Mutating a nanobody against a bacterial Mrr domain protein

The target was a bacterial protein containing a type IV restriction endonuclease Mrr domain, and the sequence used may be just one domain of it. The binding site lay among the short helices and loops at its N-terminal end.

Target sequence: MPWFDIIELLNRDPAVAHQIHARKWEEIIAGAYERAGFDEVTLTPRSGDLGRDVIAVKRGLGIVRVIDQVKAYGPGHLVTADDVRALLGVLQGDKASKGFLTTTSDFAPKLCDDILLKPFMPAQLELINGKALLARLRELAKKA

Starting design, a 112-residue nanobody: EVQLVESGGGLVQAGGSLRLSCVASGILVKYHLMAWYRQPPGNERDWVATIFREKLLYADSVKGRFTVSRDNAKNTLYLQMNSLEPEDTATYYCWDAKNDIWGQGTLVTVSS

The two are predicted to dock like this:
């Protein structure tokens, strides 16, 4: 419920994204996975989380396990290649099907063309910046 | 340290009015996205109203009856509640979105 109203504020003023605490963003993103039809969605505890902010599982012919790591950075604070490499380590340790690194800001230039990261994209790893995050949340809100 | 302290709750008859206050310390409410939430007995916490800069948003259930405002000199957020109904009975909380900090809440009971 509350995240639909936050989406309305974001549509009017994108700067709102930076007025919301990181823990609330994790809740909003978890809610987005629930609305997208994932069967089990877990917010990891604040302490001891091992870099797995949202864990989403969808069951069908097989099991799809997604980890979404959330970086609620301020304006101009870009997600770095080091942040993305850390997520890759988590995906291997957790045996996740796919990982998302989701940020309210943006990614360092040419991160998607990085020769060490590119082989994992988009099949195993996907990067979601603030504009893409808002577009995704807006689309999911329409399914109500 | 950020603290939010709500007050102004109480018992009121249906059709009545109350004004809730949320006094903030450790932040300036002028610069933060602030909201009111309420939790009816035995239920989930529901969004009521949001204020950020000049923008005001209200839940459909309170639109036209409730008004959120702030007094920057007193660093205080207000919720004016008019035409109260028994369904408005709840503990009311103010929330600072940037710090994810809640007040202790103030109980509003609306009798029929």
């Amino acid at each position: 419920m509350p995240w639909f109203d936050i989406i309305e504020l974001l549509n009017r003023d994108p700067a709102v994204a930076h007025q919301i605490h990181a823990r609330k963003w994790e809740e909003i993103i978890a809610g987005a996975y629930e609305r997208a039809g994932f069967d089990e969605v877990t917010l990891t505890p604040r302490s001891g989380d091992l870099g797995r902010d949202v864990i989403a599982v969808k069951r069908g012919l097989g099991i799809v396990r997604v980890i979404d790591q959330v970086k609620a950075y301020g304006p101009g604070h870009l997600v770095t290649a080091d942040d993305v490499r850390a997520l890759l380590g988590v995906l291997q340790g957790d045996k996740a099907s796919k990982g998302f690194l989701t940020t309210t800001s943006d990614f360092a230039p040419k991160l998607c063309d990085d020769i060490l990261l590119k082989p994992f994209m988009p099949a195993q790893l996907e990067l979601i910046n603030g504009k893409a995050l808002l577009a995704r949340l807006r689309e999911l809100a329409k399914k109500a | 340290e950020v603290q939010l302290v709500e007050s102004g709750g109480g018992l009121v008859q249906a059709g009545g009015s109350l004004r809730l206050s949320c006094v903030a310390s450790g932040i300036l409410v002028k610069y933060h996205l602030m909201a009111w939430y309420r939790q009816p007995p035995g239920n989930e916490r529901d969004w009521v109203a949001t204020i950020f800069r000049e923008k005001l948003l209200y839940a459909d259930s309170v639109k036209g009856r409730f008004t959120v405002s702030r007094d920057n000199a007193k660093n205080t957020l207000y919720l004016q509640m008019n035409s109260l109904e028994p369904e408005d009975t709840a503990t009311y909380y103010c929330w600072d979105a940037k710090n994810d900090i809640w007040g202790q809440g103030t109980l509003v009971t609306v009798s029929s």

All structures here were modelled, and each effect reflects a computed assessment of the interface, with nothing measured. Numbering runs sequentially along each chain, so residues up to 24 below are the target's and those from 31 onward are the nanobody's.

The site combined the target's nonpolar Leu9, Val16 and Ile20 with acidic Asp5, Glu8 and Asp13, basic Arg12 and Arg23, and polar Gln19 and His21. The nanobody initially met it mainly through CDR2 and CDR3. Each candidate was compared with the template, the best design up to that point.

The first candidate, with threonine in place of Tyr31, asparagine in place of Leu33 and serine in place of Phe52, was predicted to be severely damaging. In CDR2, Phe52 had rested on the target's Val16 and Gln19, while the two CDR1 residues only grazed the site. The candidate had no reliable binding pose, perhaps because small polar side chains covered that surface poorly.

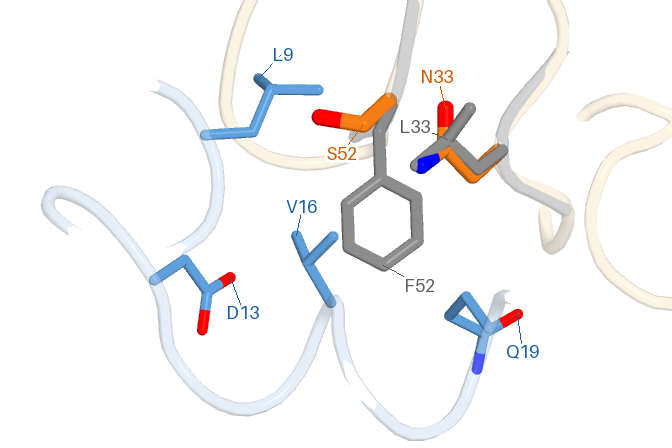
Serine at 52 and asparagine at 33, overlaid on the template's pose near target Leu9, Val16 and Gln19, with old side chains gray, new ones orange and target residues blue. Each close-up shows one of several predicted models, with close polar atoms joined by dashes; the text follows the consensus of the predictions, so the two can differ.

Tyrosine in place of Phe52, together with serine in place of Ala97, ranked lower. Ala97 in CDR3 had touched the target's Ile20 and formed a backbone hydrogen bond with His21. Each mutation added a hydroxyl near nonpolar surface, which can be costly without a bonding partner, but the pose was too uncertain to test that explanation.

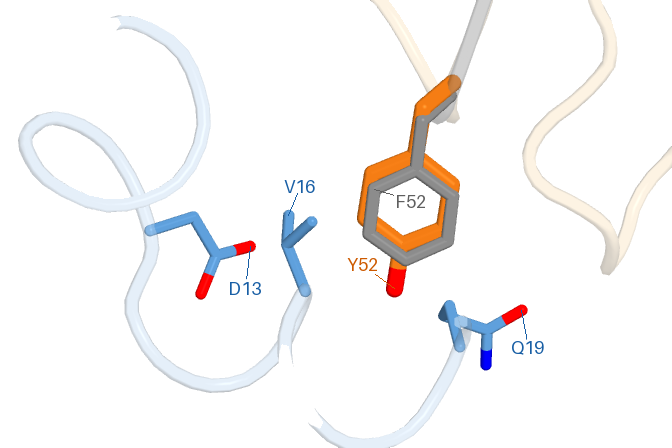
Tyrosine in place of Phe52, beside target Asp13, Val16 and Gln19.

Methionine in place of both Leu57 and Asn99 was predicted to be tolerated, with no clear gain. In CDR2, Leu57 had touched the target's Leu9, and methionine reached Glu8 and Arg12 as well, though it could not pair with their charges. Position 99 stayed at the fringe, near His21. The template was kept.

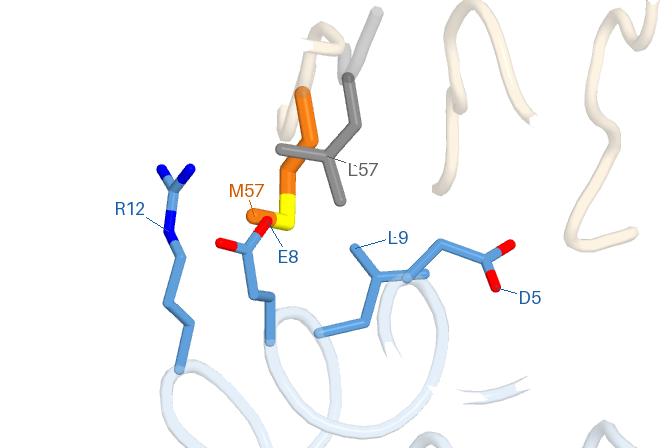
Methionine in place of Leu57, beside target Asp5, Glu8, Leu9 and Arg12.

Isoleucine in place of Met34 was computed to be neutral and was not adopted. Neither side chain at this CDR1 position made lasting contact with the target.

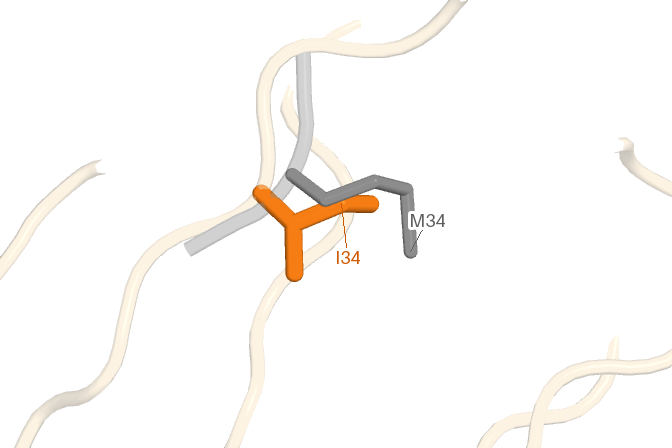
Isoleucine in place of Met34, with no target residue near enough to draw.

The next candidate had tryptophan in place of Tyr31, valine in place of Leu57 and lysine in place of Asn99, and it was computed to be unfavorable. The larger ring at 31 still only brushed the target's Gln19, and Lys99 only brushed His21. Val57 touched Glu8 and Leu9, and the nanobody's Thr50 gained contact with Leu9, but Lys98 stopped packing against Gln19. That loss may have mattered, although no single mutation could be blamed.

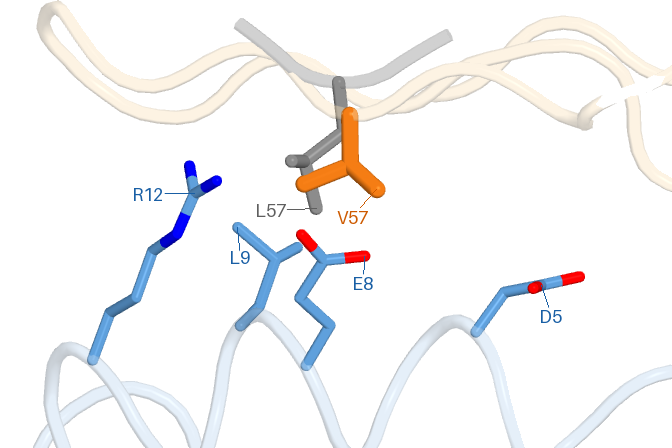
Valine in place of Leu57, beside target Asp5, Glu8, Leu9 and Arg12.

Aspartate in place of Tyr31, asparagine in place of Lys55 and lysine in place of Leu57 were together predicted to stabilize the complex. Lys57 kept the leucine's contact with target Leu9 and added salt bridges to Asp5 and Glu8, despite lying near the similarly charged Arg12. Lysine suits such mixed surfaces because it has a nonpolar stem and a charged tip. Asn55 still touched Arg12, now without a positive charge, and hydrogen-bonded to Asp13.

Asp31 remained peripheral, while nearby Leu33 settled against the target's Val16 and Gln19 and made a backbone hydrogen bond to the latter. Better charge matching was a plausible reason for the gain, but the contributions were not separated. All three mutations entered the template.

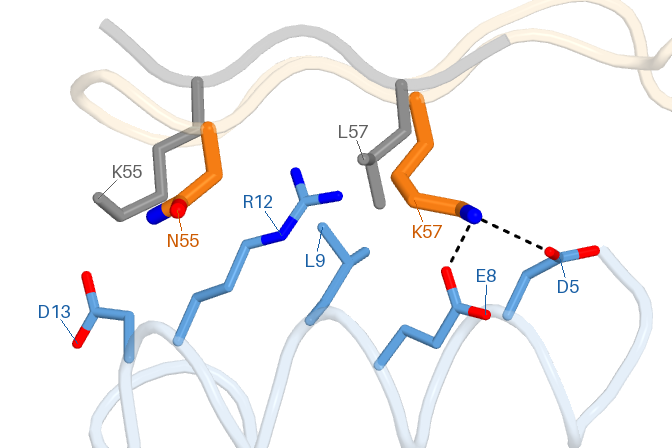
Lysine in place of Leu57 and asparagine in place of Lys55, beside target Asp5, Glu8, Leu9, Arg12 and Asp13.

With phenylalanine in place of Leu56, the ranking hardly moved, so leucine stayed. Both residues bonded to the target's Arg12 through the backbone, which probably left the side chain with little to contribute.

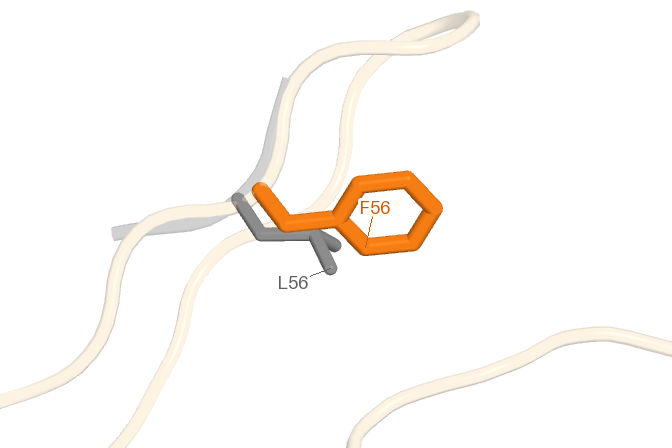
Phenylalanine in place of Leu56, with no target residue near enough to draw.

Tyrosine in place of Leu33 was predicted to destabilize the complex. The ring kept contact with target Val16 and reached Met1, Ile6, Leu9 and Ile20, but gave up the packing and hydrogen bond at Gln19. Although Asn55 now touched Leu9, the nanobody also lost the contacts of Trp47 with Asp5, Thr50 with Met1 and Leu56 with Arg12. The extra bulk seemed to win local packing at the expense of the wider fit.

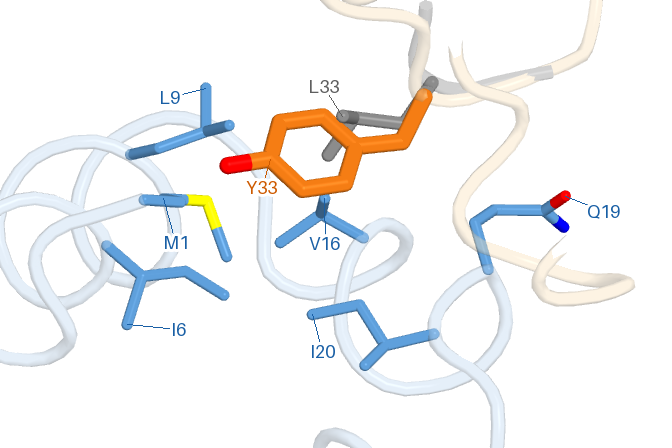
Tyrosine in place of Leu33, among target Met1, Ile6, Leu9, Val16, Gln19 and Ile20.

A candidate with histidine in place of Lys57 and glutamine in place of Lys98 ranked far lower. Histidine, shorter and mostly uncharged, made hydrogen bonds to the target's Asp5 and Glu8 where lysine had made salt bridges, and it no longer touched Leu9. Gln98 preserved the backbone bond and packing with Gln19, but Leu33 lost its hold on Gln19 and Leu56 its bond to Arg12. The contacts pointed toward position 57, without ruling out a cost at 98.

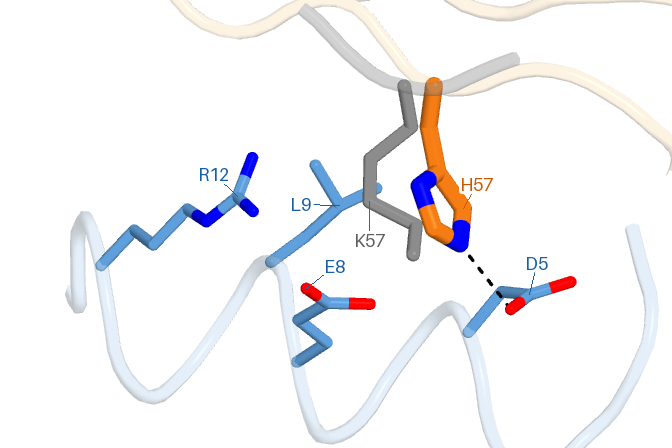
Histidine in place of Lys57, beside target Asp5, Glu8, Leu9 and Arg12.

Glutamate in place of Leu33, combined with leucine in place of Phe52, was computed to be strongly unfavorable. Both original residues had covered the target's Val16 and Gln19, and Phe52 also reached Asp13 and Ala15. No dependable pose emerged. Putting a charge on that patch while shrinking its aromatic cover was a likely cause.

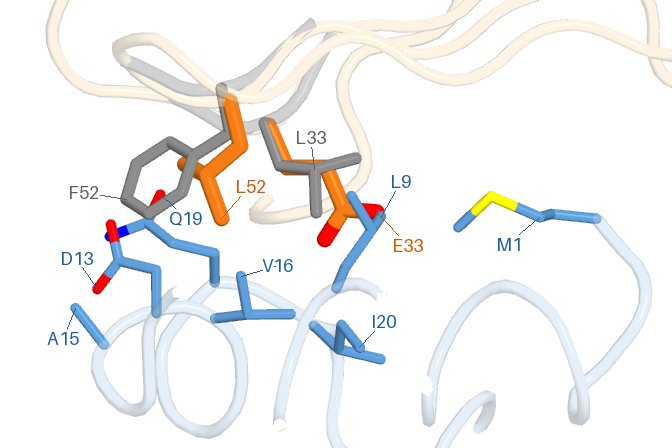
Glutamate at 33 and leucine at 52, overlaid on the template's pose near target Leu9, Ala15, Val16 and Gln19.

Methionine in place of Phe52, as a lone mutation, was predicted to be damaging. It still touched the target's Val16 and Gln19 but no longer Asp13 or Ala15, and Leu33 lost its contacts with Gln19. Nonpolar character alone was apparently insufficient, and the broad, rigid ring may also have helped seat Leu33.

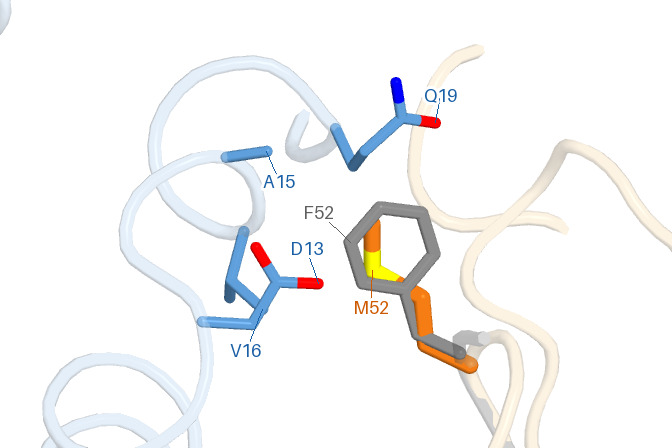
Methionine in place of Phe52, beside target Asp13, Ala15, Val16 and Gln19.

Leucine in place of Asn55, serine in place of Lys98 and proline in place of Asp100 were predicted to destabilize the complex greatly. Leucine could not reproduce the side-chain hydrogen bond to target Asp13, and serine offered less surface to Gln19. Proline may have distorted CDR3 where Asp100 had met His21. With the pose unresolved, these remained possibilities.

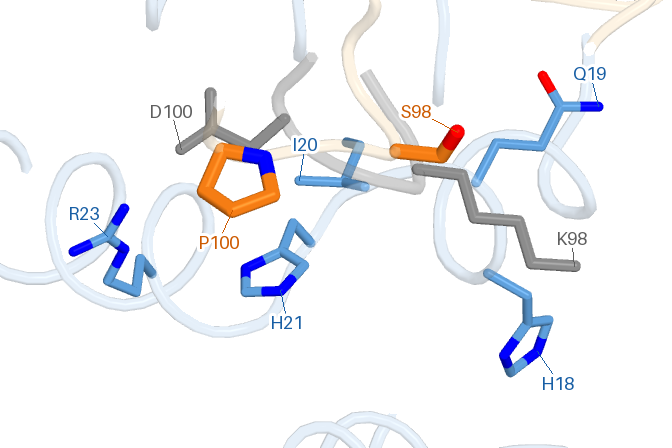
Serine in place of Lys98 and proline in place of Asp100, near target Gln19, His21 and Arg23.

Another candidate carried valine in place of His32, isoleucine in place of Thr50 and proline in place of Phe52, and it ranked much lower. His32 had only skimmed the target's Gln19, and Thr50 had touched Met1. Proline removed the ring over Val16 and constrained the CDR2 backbone, either of which could explain why no convincing pose was found.

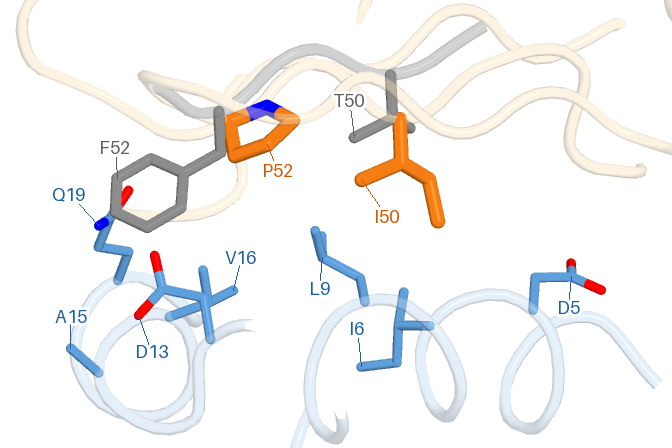
Proline in place of Phe52 and isoleucine in place of Thr50, near target Asp5, Leu9, Val16 and Gln19.

Glutamine in place of Phe52, leucine in place of Lys98 and glutamine in place of Asn99 were computed to be highly unfavorable as a set. The model could not place this candidate with any certainty. Asn99 had been marginal, so suspicion fell on the polar replacement over the target's Ala15 and Val16, or on the change facing Gln19 at 98.

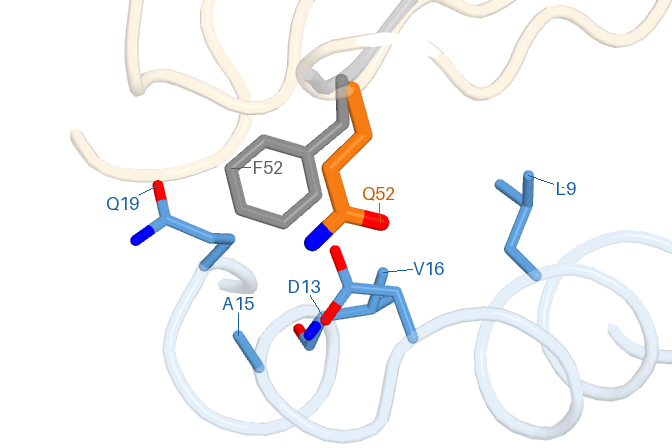
Glutamine in place of Phe52, overlaid on the template's pose near target Asp13, Ala15, Val16 and Gln19.

Glutamine in place of Trp95, paired with tyrosine in place of Lys98, was predicted to be advantageous. In CDR3, Trp95 had leaned on the target's Lys24, whereas glutamine made no persistent contact. Tyr98 kept the backbone bond and packing with Gln19. Elsewhere, Lys57 gained contact with Met1, while Phe52 drew away from Asp13 and Asn55 stopped packing on Arg12. These shifts did not readily explain the gain. The candidate became the template.

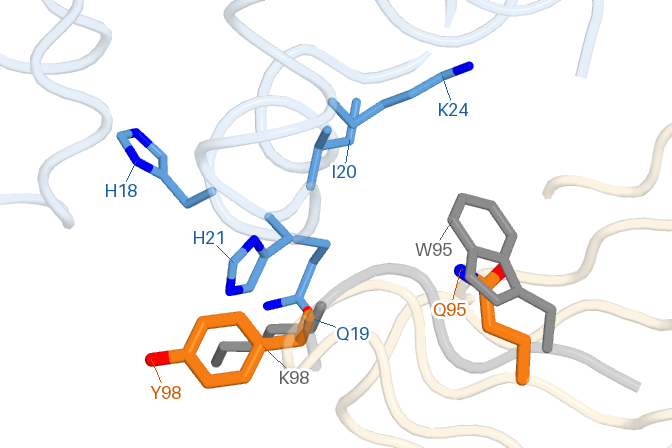
Tyrosine in place of Lys98 and glutamine in place of Trp95, near target Gln19, His21 and Lys24.

Asparagine in place of Asp31, along with arginine in place of Lys57, ranked far lower. Both mutations were chemically modest, yet no stable pose could be assigned. Arginine kept the positive charge, but its broader tip may have fitted poorly among the target's Asp5, Glu8 and Arg12. Losing the charge at 31, beside Gln19, could also have contributed.

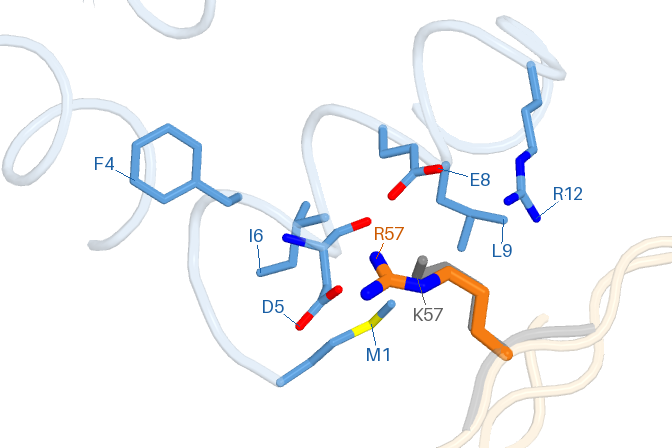
Arginine in place of Lys57, overlaid on the template's pose near target Asp5, Glu8, Leu9 and Arg12.

Glutamate in place of both Asp31 and Tyr98 was predicted to be very damaging. Both positions had lain by the target's Gln19, with 98 in closer contact, and the candidate yielded no trustworthy pose. An acid at 98 or a longer one at 31 may have been unsuitable, but the earlier contacts did not show why.

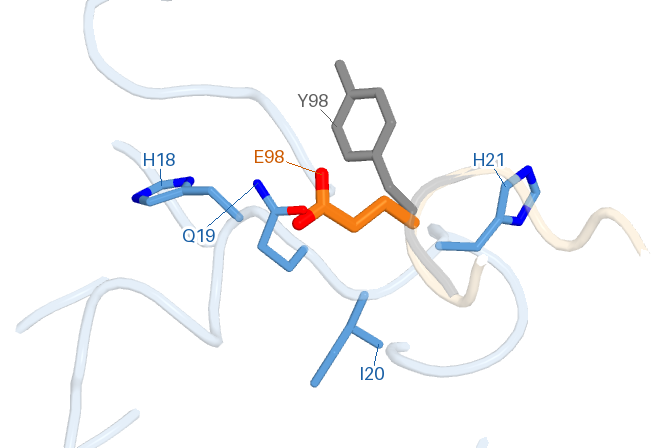
Glutamate in place of Tyr98, overlaid on the template's pose near target His18, Gln19, Ile20 and His21.

Lysine in place of Tyr98 was computed to be favorable and was carried forward. It made the same backbone bond and packing with the target's Gln19, and Asp31 gained a backbone hydrogen bond to that residue, suggesting a closer fit of CDR1. Since this restored the original lysine, the candidate differed from the previous template but one only by glutamine in place of Trp95. The benefit could therefore be assigned to Gln95, although its mechanism remained unclear.

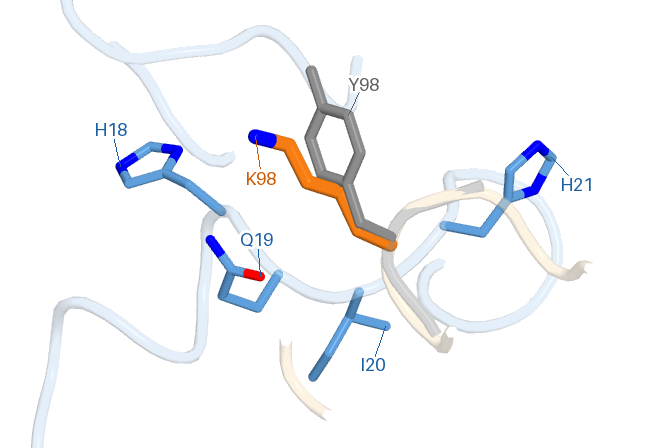
Lysine in place of Tyr98, beside target His18, Gln19, Ile20 and His21.

That last candidate was the best overall. It carried Asp31, Asn55, Lys57 and Gln95, ranked far higher than the starting design and had a confidently predicted interface.

Final design: EVQLVESGGGLVQAGGSLRLSCVASGILVKDHLMAWYRQPPGNERDWVATIFRENLKYADSVKGRFTVSRDNAKNTLYLQMNSLEPEDTATYYCQDAKNDIWGQGTLVTVSS

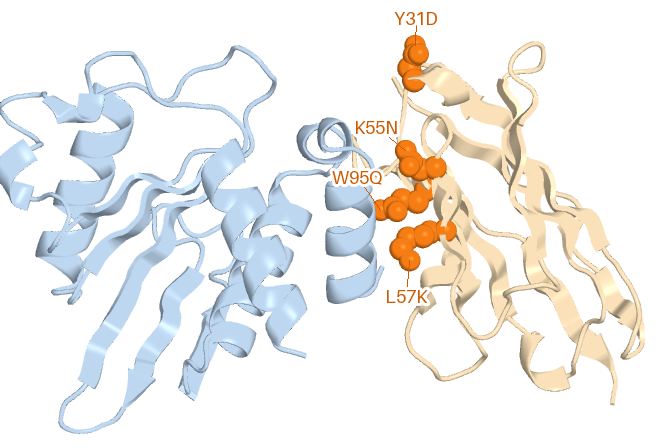
The whole final complex, with the target pale blue, the nanobody pale orange and side chains that differ from the start as orange spheres.

Against this target, the predictions favored leucine at 33 and phenylalanine at 52 covering the target's Val16 and Gln19. They favored lysine at 57 to span Leu9 and pair with Asp5 and Glu8, and neutral asparagine at 55 to bond with Asp13, though these arrived together with aspartate at 31. In CDR3, lysine at 98 was preferred to tyrosine, and glutamine at 95 to tryptophan.

The rest of the modelled interface rested on salt bridges from Arg53 to target Asp13 and from Asp100 to target Arg23, with Tyr37, Trp47 and Thr50 meeting the target's N-terminus. Backbone hydrogen bonds tied nanobody positions 31, 33 and 98 to Gln19, 56 to Arg12 and 97 to His21.

The predictions argued against replacing Phe52 or crowding position 33 with tyrosine. Less directly, since other mutations accompanied them, they disfavored polar residues at 33, histidine or arginine at 57, glutamate at 98 and proline at 100. Nonpolar exchanges at 34 and 56 offered no predicted gain.